# Tuning a nanobody against a cytokinin phosphoribohydrolase

The target is cytokinin riboside 5'-monophosphate phosphoribohydrolase from Mesangiospermae.

Target sequence, possibly a single domain: MHQRKAEMARHSDAFIALPGGYGTLEELLEVITWAQLGIHNKPVGLLNVDGYYNSLLAFIDKAVEDGFIQPYQRHIFVSAPNAKDLVQKLEVI

Starting nanobody, numbered sequentially along the chain: QLQLVESGGGLVQAGGSMRLSCAASRNVANAYRGWHRQAPGKQRELVAKIYLGQSSEADSVKGRFTISRDNTKNTVYLQMNSLKVEDTAVYYCAAFDREDDELYWGQGTQVTVSS

Backbone model:
Amino acid sequence: MHQRKAEMARHSDAFIALPGGYGTLEELLEVITWAQLGIHNKPVGLLNVDGYYNSLLAFIDKAVEDGFIQPYQRHIFVSAPNAKDLVQKLEVI
Amino acid sequence: QLQLVESGGGLVQAGGSMRLSCAASRNVANAYRGWHRQAPGKQRELVAKIYLGQSSEADSVKGRFTISRDNTKNTVYLQMNSLKVEDTAVYYCAAFDREDDELYWGQGTQVTVSS
Repeated sequence: MHQRKAEMARHSDAFIALPGGYGTLEELLEVITWAQLGIHNKPVGLLNVDGYYNSLLAFIDKAVEDGFIQPYQRHIFVSAPNAKDLVQKLEVI
Repeated sequence: QLQLVESGGGLVQAGGSMRLSCAASRNVANAYRGWHRQAPGKQRELVAKIYLGQSSEADSVKGRFTISRDNTKNTVYLQMNSLKVEDTAVYYCAAFDREDDELYWGQGTQVTVSS
């Protein structure tokens, strides 16, 4: 069975948010919160194809600047503009 | 900007040992560091990683390869023992500094294991 998403999950046990709407955002924030609480230790990734999540990332960075999010909380997830780069980051963390 | 320079590769007989080094151009004591390899016709794969004194090696090399680091030299090492022909690949080191949010790669060093 060759499933690129499933294959990536089998090689780098991780949560990955693809481009999506409110449901995707809810799941992403939920797994970030789980990591903060120590419920899981899996890396969390955000696939930022064509800059889809640029505004979200800018908002999160502003929340860090304004003190609503601590730097260690911001570092719970990593992002990349394509799957290859994202998987490589997820594998090394 | 971060530069990574691998060294120590070359030709070795099966069953032999080899140590790879990866020097970083600046202090990266708090970066995630790793070794990856890419054999002909295959995808690049993680071989070993180390962060803040915690390390792990991929199952395919566990017990034979060991990653270590010397922060005074900004260098990580890959000790490779009991080498097999299947270990033949270009070996790349990696560094990921959360402050940069960038993954850096070296140029790679060839390891060739002959039977």

Every structure and outcome here is a computer prediction, with no binding measurements behind it.

## 1. F96->L + D101->N

The CDR3 pair F96->L + D101->N is predicted to impair binding. In the starting nanobody, F96 lies against target V78, K89, V92 and I93, and the backbone of D101 hydrogen-bonds to target K89. The variant cannot be placed reliably, so its contacts offer no explanation. The starting nanobody remains the parent sequence.

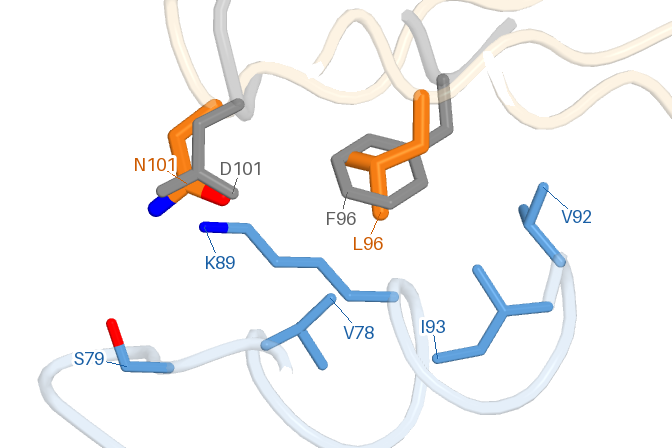
F96->L + D101->N, with old side chains in gray, new ones in orange, and target V78, S79, K89, V92 and I93 in blue. Throughout, dashed lines are the polar contacts of just the one model drawn; only those that persist from model to model count as bonds in the text.

## 2. Y32->H + F96->L

With Y32->H + F96->L, the modelled interface improves. In CDR1, H32 rests on target V92 and I93, as the tyrosine did. L96 keeps target K89 and V92 but gives up V78 and I93, and binder K49 loses its hydrogen bond to the backbone of target E91.

These losses do not explain the gain, but leucine is evidently acceptable at 96 in this setting. This design becomes the parent sequence.

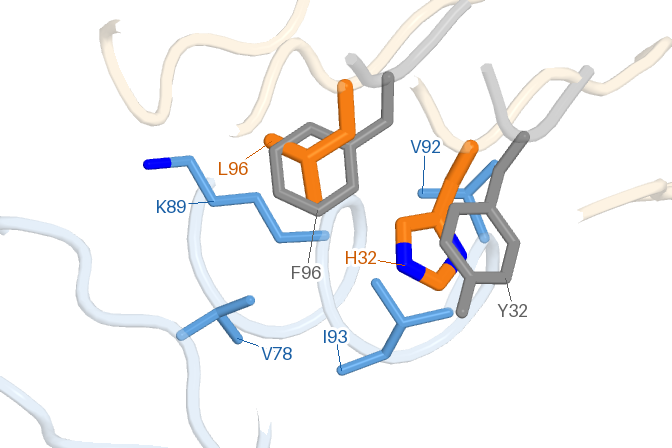
Y32->H + F96->L beside target V78, K89, V92 and I93.

## 3. H32->P + R98->Q + L103->I

H32->P + R98->Q + L103->I scores far below the parent sequence and is dropped. In the parent, H32 covers the target's C-terminal end, R98 hydrogen-bonds to the target backbone at H75 and F77, and L103 leans on helical target residues Q88 and K89. The variant has no dependable placement, and disturbing any of these patches could be responsible.

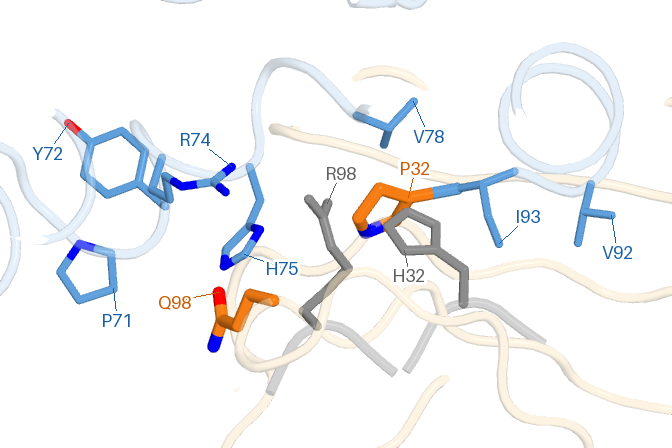
H32->P + R98->Q with target residues including R74, H75, V92 and I93.

## 4. L96->Q + R98->S

The model finds L96->Q + R98->S much less likely to bind, and the parent stays. No clear binding mode emerges. Glutamine brings a polar amide to where leucine met target K89 and V92, while serine is probably too short to reach the target backbone as arginine did.

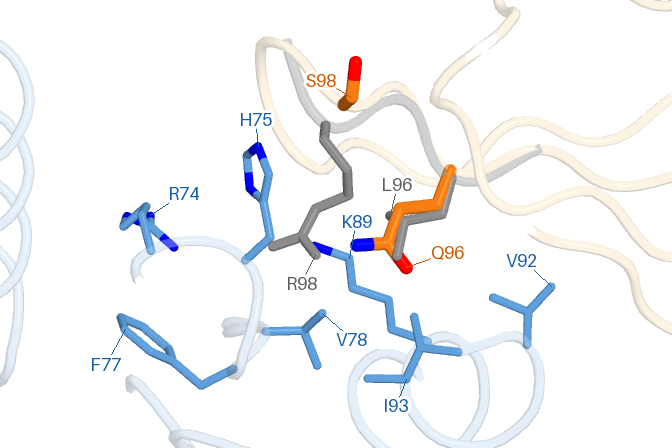
L96->Q + R98->S laid onto the parent's pose, near target H75, F77, K89 and V92.

## 5. R98->Y + L103->Y

R98->Y + L103->Y is predicted to be strongly deleterious and is not kept. The complex is too uncertain to show new contacts. A stiff tyrosine may be unable to copy arginine's bonds to the backbone of target H75 and F77, or may fit poorly in leucine's place against target Q88 and K89.

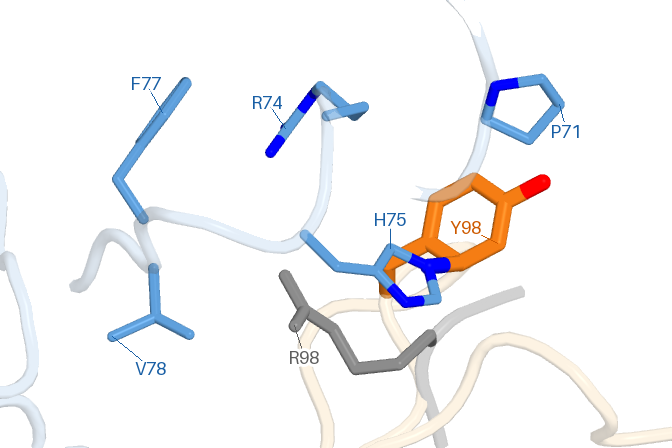
R98->Y among target P71, R74, H75, F77 and V78.

## 6. G34->F + R98->H

The modelled interface deteriorates sharply with G34->F + R98->H, so the parent is unchanged. Binder G34 only grazes target V92, and there may be no room there for a phenyl ring. Histidine at 98 should ease the like-charge pairing with target R74, but it lacks arginine's reach. Without a trustworthy structure, these remain inferences.

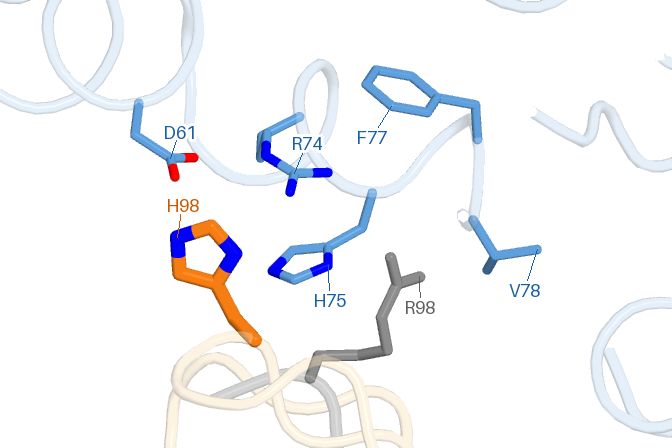
R98->H with target D61, R74, H75, F77 and V78.

## 7. R98->N + L103->H

R98->N + L103->H is expected to impair binding severely and is set aside. The model settles on no convincing arrangement. Asparagine can donate hydrogen bonds but may fall short of target H75 and F77, and histidine makes the contact with target Q88 and K89 more polar. Every replacement of binder R98 so far has come with another substitution, so its own importance is suggested without being isolated.

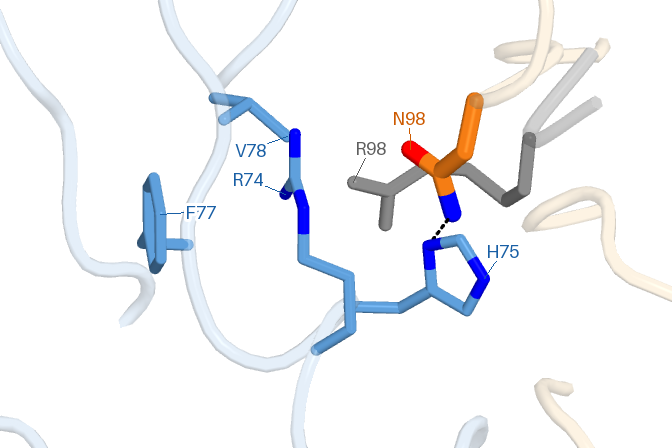
R98->N next to target R74, H75, F77 and V78.

## 8. D101->Y + L103->W

D101->Y + L103->W also scores far below the parent, which stays. Binder R98 is intact this time, yet the nanobody still finds no definite position. D101 held target K89 through its backbone and L103 touched the same lysine, so two large rings may crowd this stretch of helix.

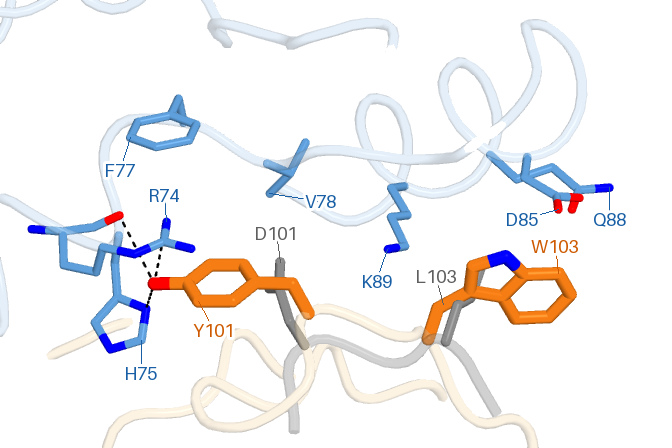
D101->Y + L103->W with target residues including V78, D85, Q88 and K89.

## 9. A31->L + E99->R + D101->N

A31->L + E99->R + D101->N is predicted to improve binding greatly. N101 keeps the backbone bond to target K89 and now nestles against target S79, on a strand, hydrogen-bonding to its backbone and side chain. R99 meets target H75, whereas E99 had no stable partner. Position 31 has no lasting contact before or after.

Elsewhere, binder L46 reaches target E91, and binder K49 moves its hydrogen bond from the backbone of target I93 to that of E91, while resting against I93. Binder R98 loses its bond to target F77 but escapes the positive charge of target R74.

Unlike aspartate, asparagine has a side chain that can donate hydrogen bonds, which plausibly suits the strand. Still, no single substitution can take the credit, and all three enter the parent sequence.

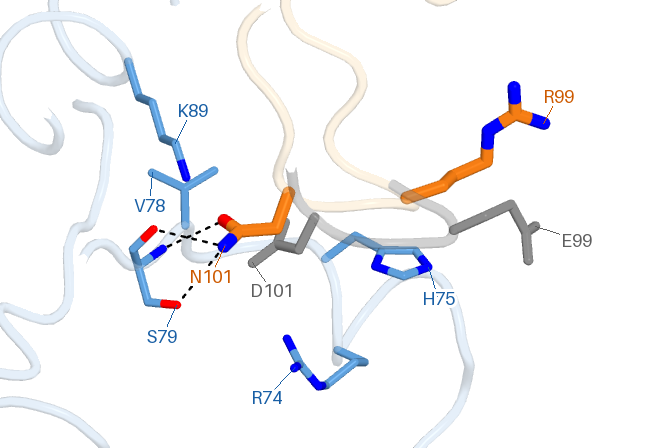
E99->R + D101->N facing target R74, H75, V78, S79 and K89.

## 10. V28->I + Y51->H

By the model, V28->I + Y51->H is more likely to bind. Neither position, in CDR1 and CDR2 respectively, touches the target consistently before or after, and binder R98 stops packing against target H75. The contacts do not account for the gain, though an effect on loop shape is possible. Both substitutions are carried forward.

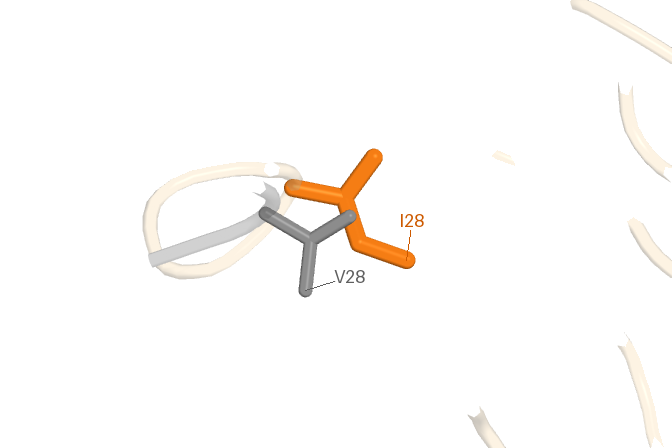
V28->I, with no target residue close enough to draw.

## 11. L96->Y + R99->Q + N101->H

With L96->Y + R99->Q + N101->H, the modelled interface deteriorates badly, and the parent is retained. L96 by now touches target K89, V92 and I93, and tyrosine trades V92 for V78. Q99 lets go of target H75. H101 keeps the backbone bond to target K89 but leaves S79 for a hydrogen bond to R74.

Binder R98, though unchanged, loses its hydrogen bonds to target H75 and I76 and merely rests on H75. This suggests that CDR3 has shifted as a whole.

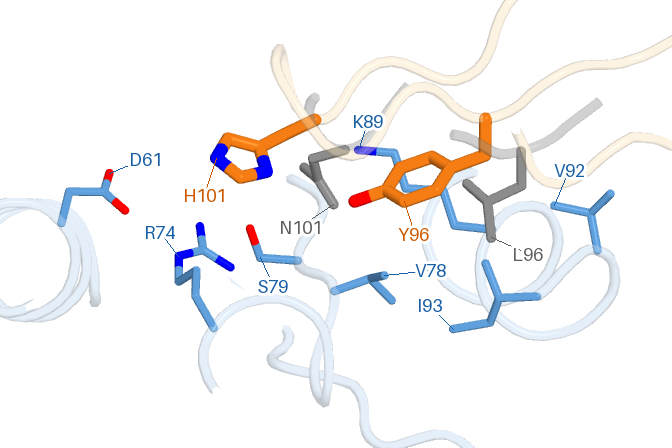
L96->Y + N101->H with target residues including R74, V78, S79 and V92.

## 12. E57->Y + D100->E

E57->Y + D100->E is predicted to be neutral and is not adopted. Neither site engages the target steadily in either form. Binder H32 gains a hydrogen bond to the backbone of target V92 and binder N101 gains one to target K89, while the backbone of binder R98 loses its bond to target H75. These changes may offset each other.

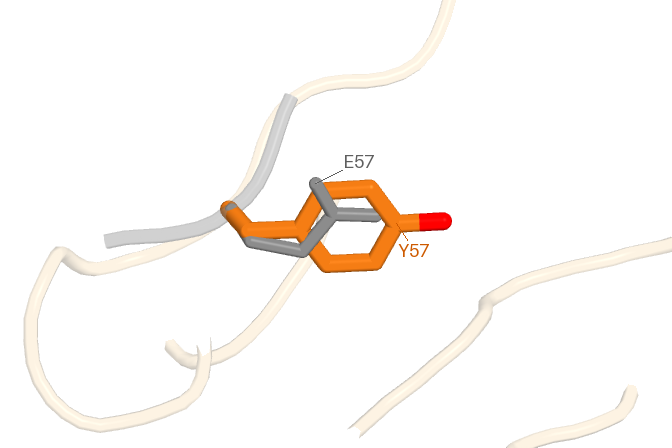
E57->Y, with no target residue within drawing range.

## 13. H32->Y + R98->P + R99->E

H32->Y + R98->P + R99->E scores far below the parent and is discarded. Y32 still covers target V92 and I93, and E99 touches and hydrogen-bonds to target H75. Binder K49 and L96 even gain contacts with target I93 and V78, respectively.

P98, however, only leans on target H75, without arginine's hydrogen bonds to H75 and I76. Proline has no donor in either backbone or side chain, making it a plausible cause.

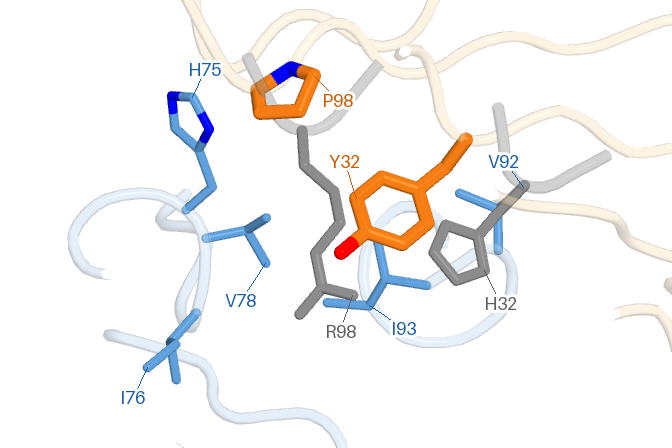
H32->Y + R98->P alongside target H75, I76, V78, V92 and I93.

## 14. H32->W + K49->T

The prediction for H32->W + K49->T is strongly deleterious, leaving the parent in place. The variant's position on the target is unresolved. Tryptophan may be too bulky for histidine's spot on target V92 and I93, and threonine is probably too short to replace lysine's bond to the backbone of target E91.

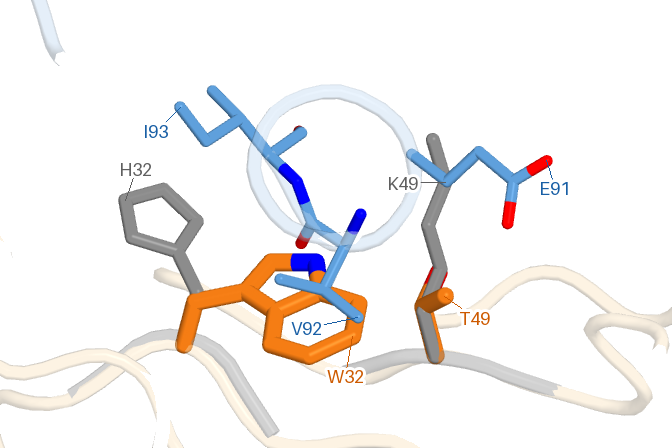
H32->W + K49->T superimposed on the parent's pose, by target E91, V92 and I93.

## 15. N101->D + L103->Q

N101->D + L103->Q is far less likely to bind, by the model, and is not carried forward. No reliable complex is predicted. Aspartate was tolerated at 101 in earlier parents but lacked the bonds to target S79. Losing those together with leucine's nonpolar contact on target Q88 and K89 may be too costly.

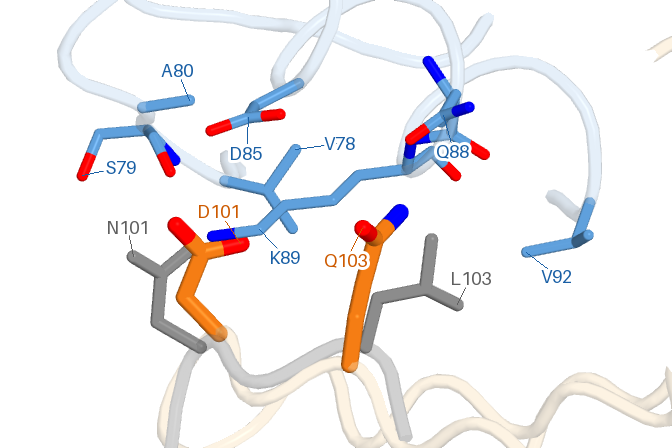
N101->D + L103->Q laid onto the parent's pose, near target S79, D85, Q88 and K89.

## 16. G53->T + Q54->R

G53->T + Q54->R scores about level with the parent, which is kept. These CDR2 positions make no persistent target contact with either old or new side chains, which probably explains their tolerance.

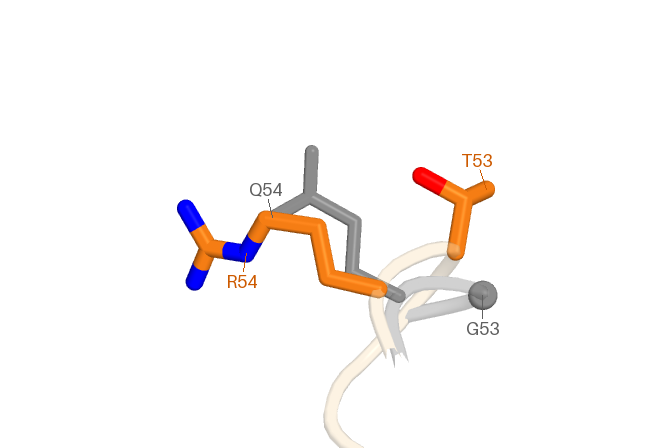
G53->T + Q54->R, with no target residue near enough to show.

## What the target wants

The best sequence is design 10, which carries V28->I + A31->L + Y32->H + Y51->H + F96->L + E99->R + D101->N. It scores far above the start, and its predicted interface is moderately confident.

Final nanobody: QLQLVESGGGLVQAGGSMRLSCAASRNIANLHRGWHRQAPGKQRELVAKIHLGQSSEADSVKGRFTISRDNTKNTVYLQMNSLKVEDTAVYYCAALDRRDNELYWGQGTQVTVSS

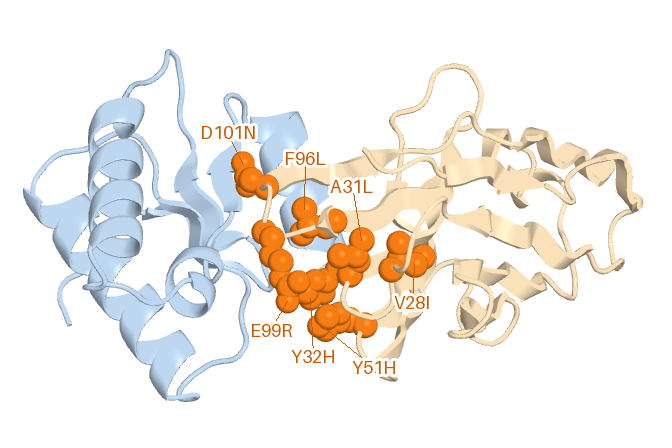
The final complex, with the target in pale blue, the binder in pale orange and side chains that differ from the start as orange spheres.

At the target's C-terminal helix and tail, the predictions favor medium-sized binder side chains: H32 against V92 and I93, L96 against K89, V92 and I93, and L103 against Q88 and K89. The long binder K49 reaches the backbone of target E91, while framework L46 and W105 touch target E91 and Q88, respectively.

Along the target's loop and strand, they favor hydrogen-bond donors in CDR3: a long arginine at 98 for the backbone of H75 and I76, and a compact, neutral asparagine at 101 for S79. Binder R99 adds packing against target H75.

The predictions argue against replacing binder R98 or L103, shortening K49, putting tryptophan or proline at 32, or putting glutamine or tyrosine at 96. All of these were tested in combinations, so the blame for any one is inferred. The substitutions tried at binder positions 53, 54, 57 and 100 make little predicted difference.